Substitutions in a minibinder against Staphylococcus simiae phosphohexomutase

The target was phosphohexomutase from Staphylococcus simiae, possibly a single domain of it, with the sequence: MDIQLYLLKLLLQYNQKNPNVTPKEYNYQGQKFTEFVSNEFFTVYKLKVDGKFGYIKPNVYCLVSVIDGNGSVTIDNEKYNIEKGQHFILTNDDKTITFKGDIELIVSYA

The starting minibinder had the sequence: MKELSEKELENLLKIHFIFAFEFYDEKYEKERDEILKEAKEAVKNDDKEKAKKVIKKALKIFS

Backbone model:
């Protein structure tokens, strides 16, 4: 299967307007996760942070986009203010990660 | 620990940003509708070249 077509099929399954599949939703440590994709190639989910959340990062690079709200992320005792429209990477060297605020994020890793 | 090839990283970036674009909550509604329509056409027709163009378009709009 062509990878570009595969990515579009995933988008069509989970898009906001006319989804073909309801994504898996769960709560962890009081935060809501909406899992779109979890297979051997990709994991993609939405994370809604309400207050404070200590993120347990997988041992890989994680891509993060702030899609709504604002707050901060603390990485190894350094605080960074984040807001809607910002994108960043959490690397393998980032050991402790804490989100604070009212934030919606898209998080992806392979 | 897992290292990503250049191609795997490229694909991770693509899926990440098309989902970030899709769920960005207010600004791009018309653009999202157009992208979803074009995505449906590319998938329906098994059109690999159109799929590439659709993904590039979404990434360009969101960037």
């Amino acid at each position: 299967m062509d990878i570009q077509l595969y990515l579009l099929k995933l988008l069509l399954q989970y898009n906001q307007k006319n989804p073909n599949v309801t994504p898996k939703e769960y709560n962890y440590q009081g935060q809501k996760f909406t899992e779109f994709v979890s297979n051997e190639f990709f994991t993609v989910y939405k994370l809604k942070v309400d207050g404070k959340f200590g993120y347990i990062k997988p041992n890989v690079y994680c891509l993060v986009s702030v899609i709504d709200g604002n707050g901060s992320v603390t990485i190894d005792n350094e605080k960074y203010n984040i807001e809607k429209g910002q994108h960043f990477i959490l690397t393998n060297d980032d050991k402790t990660i804490t989100f604070k605020g009212d934030i919606e994020l898209i998080v992806s890793y392979a | 620990m897992k290292e990503l090839s250049e191609k795997e990283l490229e694909n991770l970036l693509k899926i990440h940003f098309i989902f970030a674009f899709e769920f960005y909550d207010e600004k791009y509604e018309k653009e999202r509708d157009e992208i979803l329509k074009e995505a449906k056409e590319a998938v329906k027709n098994d059109d690999k070249e159109k799929a590439k163009k659709v993904i590039k378009k979404a990434l360009k709009i969101f960037s």

All structures and binding effects described here were computed with a model rather than measured.

The first step introduced E22F into helix 1 of the starting binder, the initial template. E22 lay against target L11 and N15 and formed hydrogen bonds with target Q16 that involved the backbones of both residues. Predicted binding was weaker, and the template was unchanged. F22 found no steady partner, and neighboring binder F23 lost its contact with target Q16. A phenyl ring cannot accept a hydrogen bond as glutamate does, which probably loosened this polar attachment.

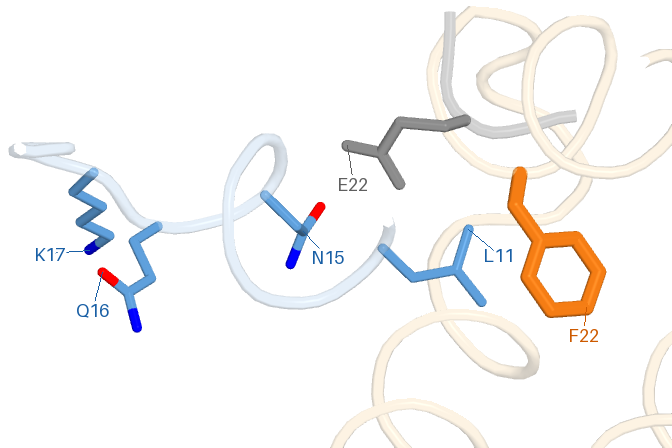
Binder substitution E22F, with the old side chain in gray, the new one in orange, and target L11, N15, Q16 and K17 in blue. Dashes in these pictures mark polar contacts in a single prediction; the text follows the consensus of the predictions, so the two can differ.

K14E reversed the charge of a helix 1 residue that hydrogen-bonded to target Q4 and rested against target L7. The variant outperformed the template in silico and replaced it. E14 kept the bond to Q4 but no longer touched L7. Elsewhere, binder K7 gained a salt bridge with target D2, and binder I18 switched from target L7 to L11. Glutamate may have suited Q4 better, or removing a positive charge may have helped K7 settle beside D2.

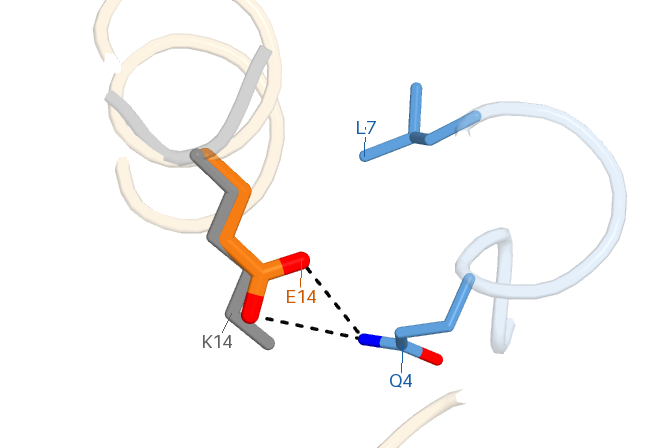
Binder substitution K14E beside target Q4 and L7.

The next step, F19I, altered a helix 1 residue nestled among target L10, Y14, F36 and V44. Predicted binding was much weaker, so F19 was retained. Isoleucine still reached Y14, F36 and V44 but not L10, and the binder's polar links to target D2 and Q4 disappeared. Hydrophobicity alone appeared insufficient, as a shorter, branched side chain probably filled this partly aromatic pocket less well than a flat ring.

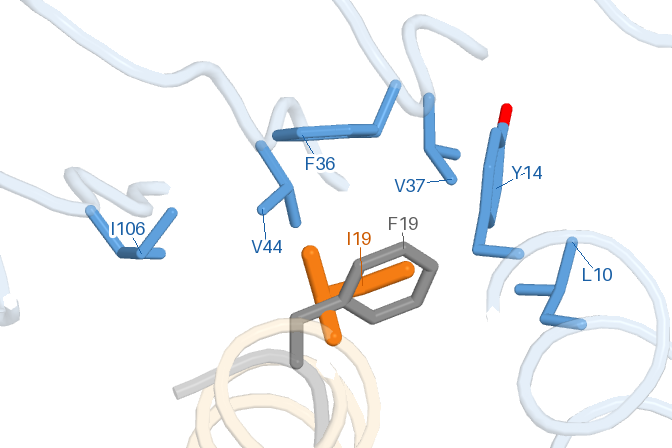
Binder substitution F19I among target L10, Y14, F36, V37, V44 and I106.

F19R replaced the same phenylalanine, with its contacts to target L10, Y14, F36 and V44, by a long, positively charged residue. This variant underperformed by a wide margin in silico and was dropped. It could not be placed on the target with confidence, so its contacts were unknown. The cost of burying a charge in a nonpolar pocket was a likely cause.

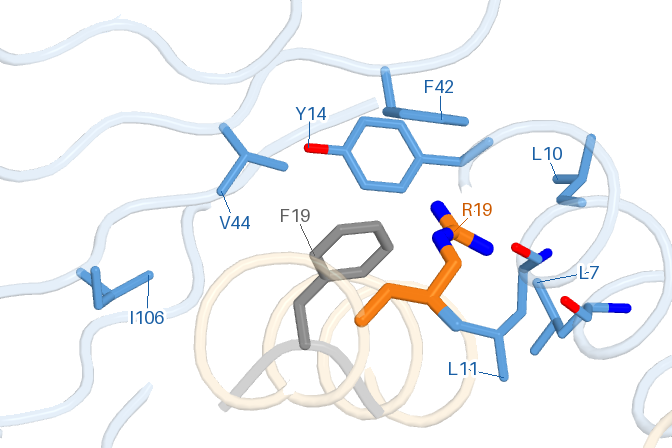
Binder substitution F19R with target L7, L10, L11, Y14, F42, V44 and I106.

Near the start of helix 1, L4M exchanged a leucine that touched A110, the terminal residue of the target sequence. Predicted binding was stronger, and the template now carried K14E+L4M. M4 had no persistent contact with the target, so the contacts did not explain the gain.

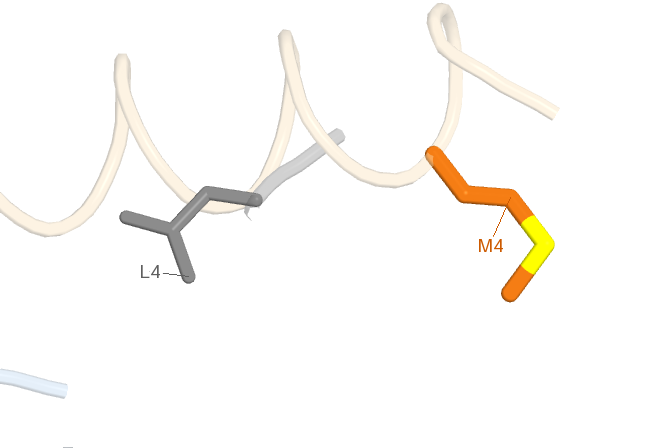
Binder substitution L4M, with the old binder laid onto the new pose and no target residue close enough to be drawn.

F19P placed proline at the helix 1 position whose ring, in this template, touched target L10, F36 and V44. The substitution was expected to hurt binding severely and was not kept. No reliable pose emerged. Proline lacks the backbone amide hydrogen that a helix uses and may have distorted helix 1, although loss of the aromatic ring was the explanation shared with the isoleucine and arginine variants.

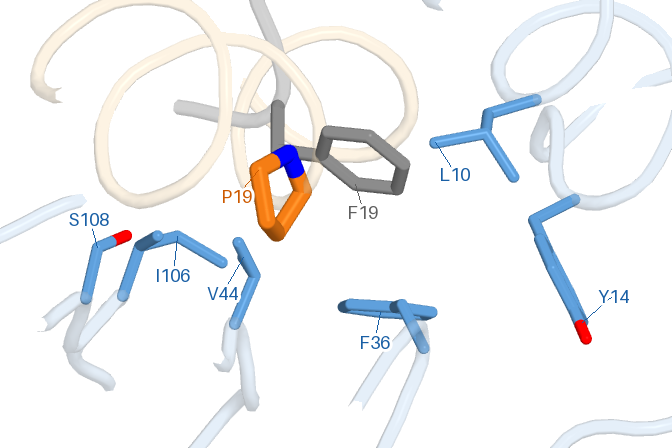
The F19P variant laid onto the earlier design's pose, with target L10, Y14, F36, V44, I106 and S108.

At the adjacent position, A20W replaced an alanine whose methyl group met target I106. Modelled binding became far weaker, and alanine stayed. The tryptophan lay against target S65, I67 and H87 instead, while binder Y24 lost its hydrogen bond to the backbone of target G85 and binder D25 no longer packed against target K84. The indole probably crowded the loop following helix 1, at a cost that its new contacts did not repay.

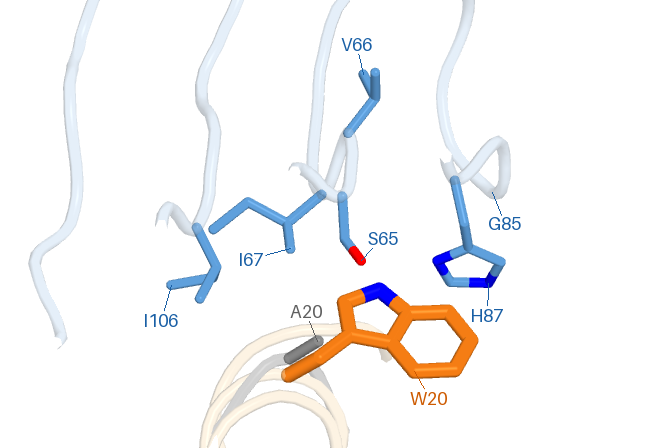
Binder substitution A20W near target S65, V66, I67, G85, H87 and I106.

E14G removed the helix 1 side chain that hydrogen-bonded to target Q4. The variant greatly underperformed in silico, leaving E14 in place. Glycine made no lasting target contact, and the salt bridge from binder K7 to target D2 was lost, as were contacts from binder L12 and I15 to target A110 and F42, respectively. Both lysine and glutamate had supplied a partner for Q4 and are more favorable in a helix than glycine, so either property could have mattered.

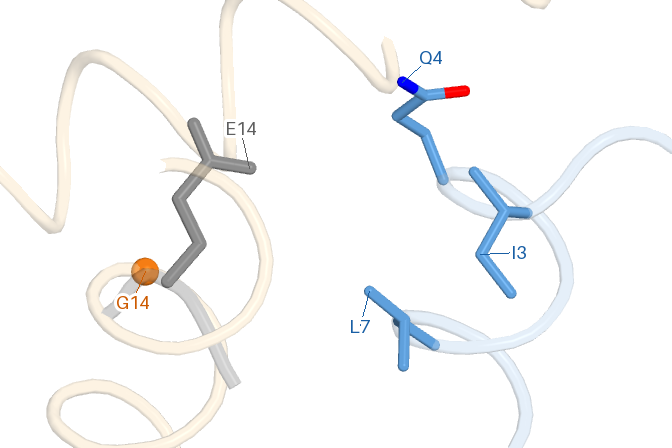
Binder substitution E14G beside target I3, Q4 and L7.

In the loop between helices 2 and 3, D47V changed an aspartate that only grazed target L5. Predicted binding was much weaker, and the substitution was discarded. The binder shifted on the target, leaving V47 in marginal contact with target Y61 and breaking the links from binder K7 and E14 to target D2 and Q4. Aspartate often stabilizes turns and the starts of helices, so D47 may have served mainly to hold the binder's own shape.

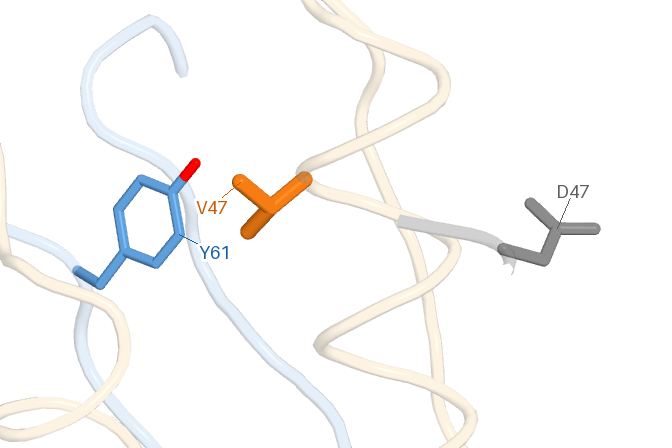
Binder substitution D47V near target Y61, with the old binder laid onto the new pose.

K48M, in helix 3, substituted an uncharged chain of similar length for a lysine that leaned on target L5. Predicted binding was essentially unchanged, and the template kept K48. Methionine preserved the L5 contact and also touched target D2 and Q4. The position seemed to rely on the nonpolar part of its side chain more than on its charge, and the wider contact brought no evident benefit.

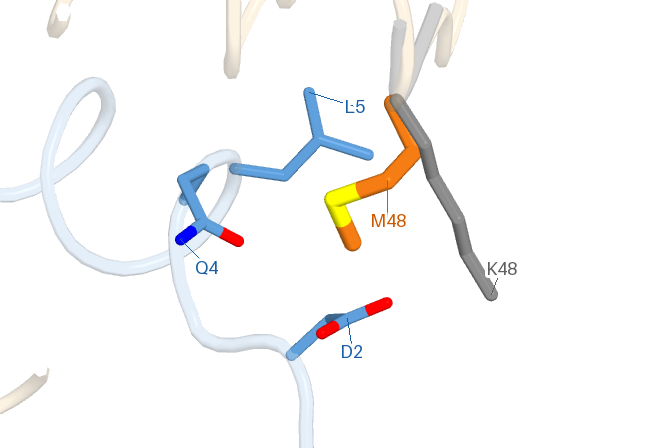
Binder substitution K48M next to target D2, Q4 and L5.

The following step, K7R, concerned the helix 1 lysine that formed a salt bridge with target D2. It was expected to hurt binding considerably and was not adopted. Arginine did not reproduce the bridge and merely brushed target M1. Because the charge was the same, the reach or shape of the guanidinium group was the likelier problem.

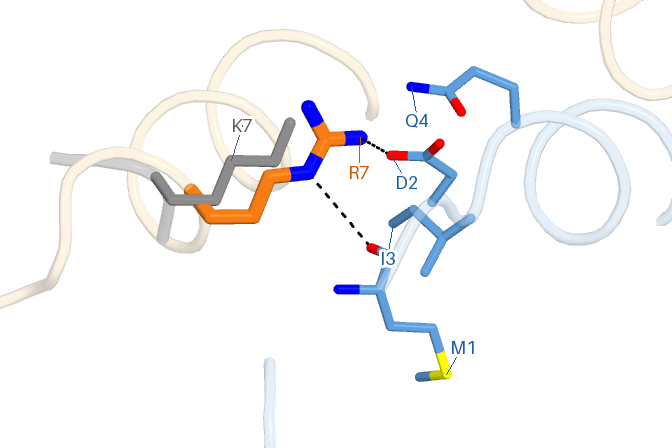
Binder substitution K7R with target M1, D2, I3 and Q4.

I55L swapped one isomer for another at a helix 3 position seated against target Q4, L7 and L8. In silico, the variant fell far short of the template, which kept I55. Leucine touched the same residues, but the polar links from binder K7, E14 and Y24 to target D2, Q4 and G85 were all lost. The different branching may have altered how the helices sat together, disturbing interactions well away from the substitution.

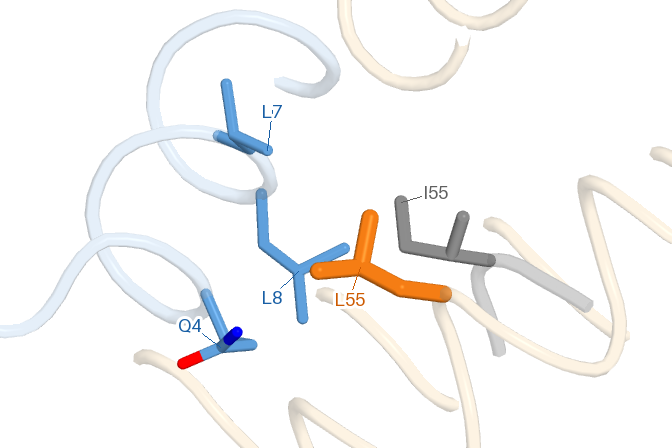
Binder substitution I55L against target Q4, L7 and L8.

In the loop after helix 1, Y24H replaced a tyrosine that covered target I67, K84 and G85 and hydrogen-bonded to the G85 backbone. Computed binding was weaker, so tyrosine was retained. Histidine kept only the K84 contact. Its smaller ring was presumably too short to cover I67 and reach the backbone as well.

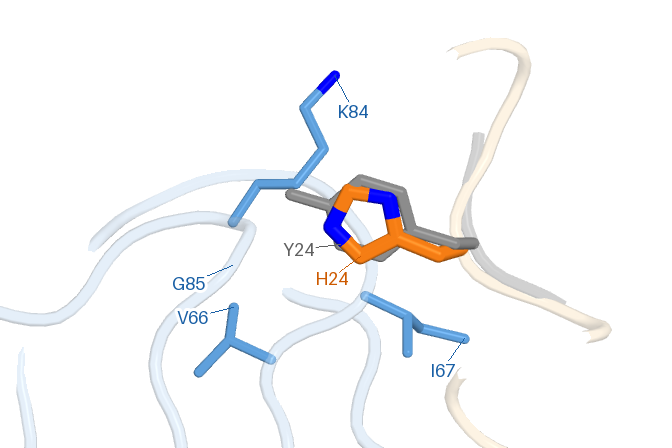
Binder substitution Y24H near target V66, I67, K84 and G85.

L36F introduced an aromatic ring into helix 2, where leucine contacted target L11 and N15. The variant underperformed markedly in silico and was set aside. Phenylalanine kept N15 but touched target L12 in place of L11, and binder D33 stopped packing against target K17, although binder E29 gained a salt bridge to it. The ring probably did not fit the space that leucine occupied against the target helix.

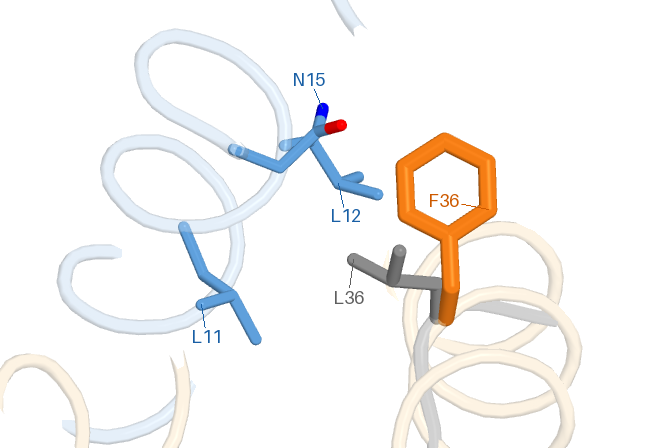
Binder substitution L36F beside target L11, L12 and N15.

With K52N, the step changed a helix 3 lysine that lay along target D2 and Q4 and formed a salt bridge with D2. Predicted binding was far weaker, and K52 remained. Asparagine made only a glancing contact with Q4. Binder K7 also lost its bridge to D2, and binder Y24 its hydrogen bond to target G85. A long, positively charged side chain appeared necessary here to engage the acidic residue near the target's N-terminus.

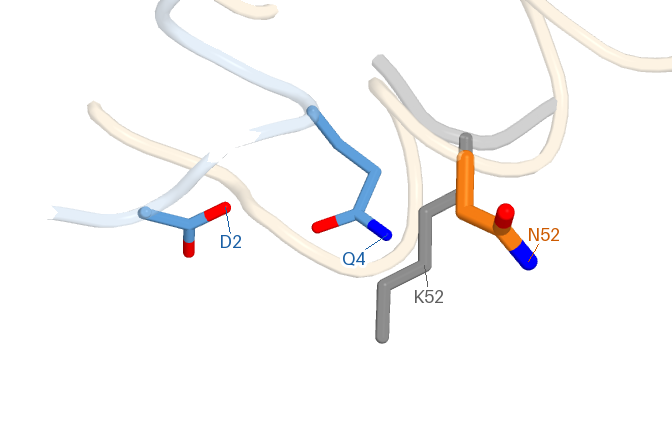
Binder substitution K52N with target D2 and Q4.

E22R reversed the charge of the helix 1 glutamate that touched target L11 and N15 and hydrogen-bonded with target Q16. The substitution was expected to hurt binding greatly and was rejected. The pose was too uncertain for contacts to be assigned. Like phenylalanine, arginine could not replace glutamate as a hydrogen-bond acceptor, and repulsion from nearby target K17 may have added to the penalty.

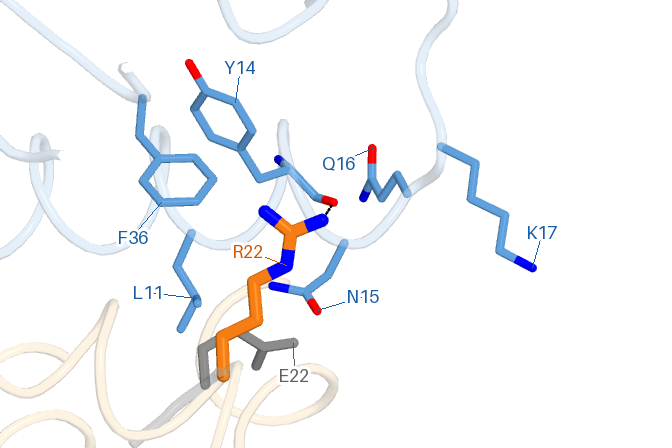
Binder substitution E22R with target L11, Y14, N15, Q16, K17 and F36.

N11S shortened a polar helix 1 residue that rested on target I3. Modelled binding was much weaker, and the template stood. Serine touched target F42 instead of I3, and binder K52 lost both its packing and its salt bridge with target D2. Asparagine may have helped hold the target's N-terminal segment where K52 could reach it.

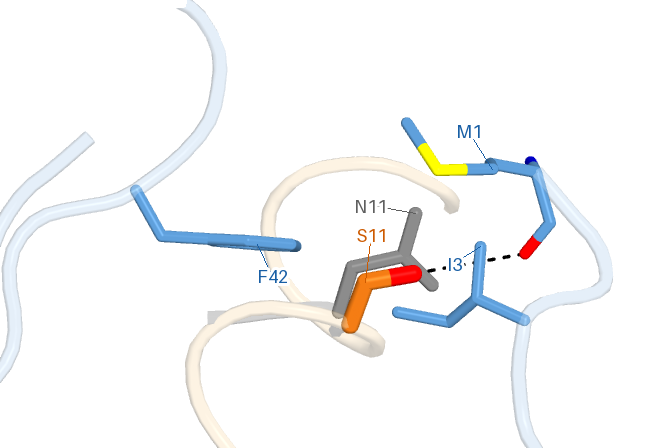
Binder substitution N11S near target M1, I3 and F42.

The best design overall was K14E+L4M, which had a confidently modelled interface and far stronger predicted binding than the starting binder. Its sequence was: MKEMSEKELENLLEIHFIFAFEFYDEKYEKERDEILKEAKEAVKNDDKEKAKKVIKKALKIFS

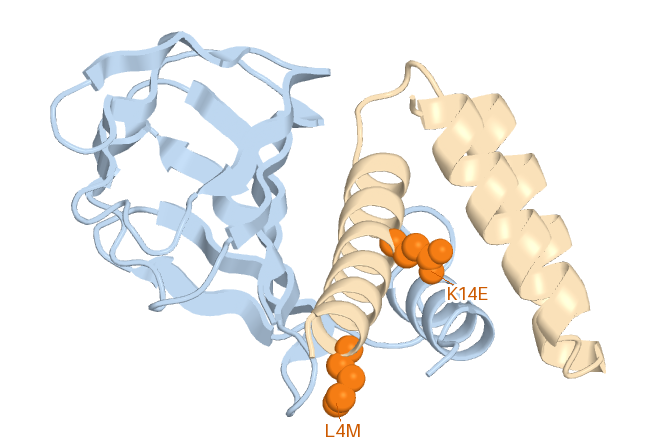
The whole final complex, with the target in pale blue, the binder in pale orange and the side chains changed by K14E+L4M as orange spheres.

Taken together, the predictions favored a closely fitted nonpolar center. They preferred the aromatic ring of binder F19 in the pocket formed by target L10, F36 and V44, the small A20 against target I106, and the particular aliphatic shapes of binder L36 and I55 along the target helix bearing L7, L8 and L11. Binder L12 and H16 lay on the target strands around L63 and S108, and binder A39 and V43 met target L8 and L12, but these positions were not varied. Methionine was favored over leucine at binder position 4 for no visible reason, while position 48 accepted lysine or methionine.

Around this center, the predictions favored specific polar partners: lysines at binder positions 7 and 52 for target D2, asparagine at 11 beside target I3, glutamates at 14 and 22 for target Q4 and Q16, and tyrosine at 24 for the backbone of target G85. They disfavored losing the ring at binder position 19, adding aromatic bulk at 20 or 36, placing glycine at 14, and exchanging the loop residue D47 for valine. Even the conservative K7R and I55L were expected to hurt substantially, suggesting that side-chain geometry mattered to this target as much as charge or hydrophobicity.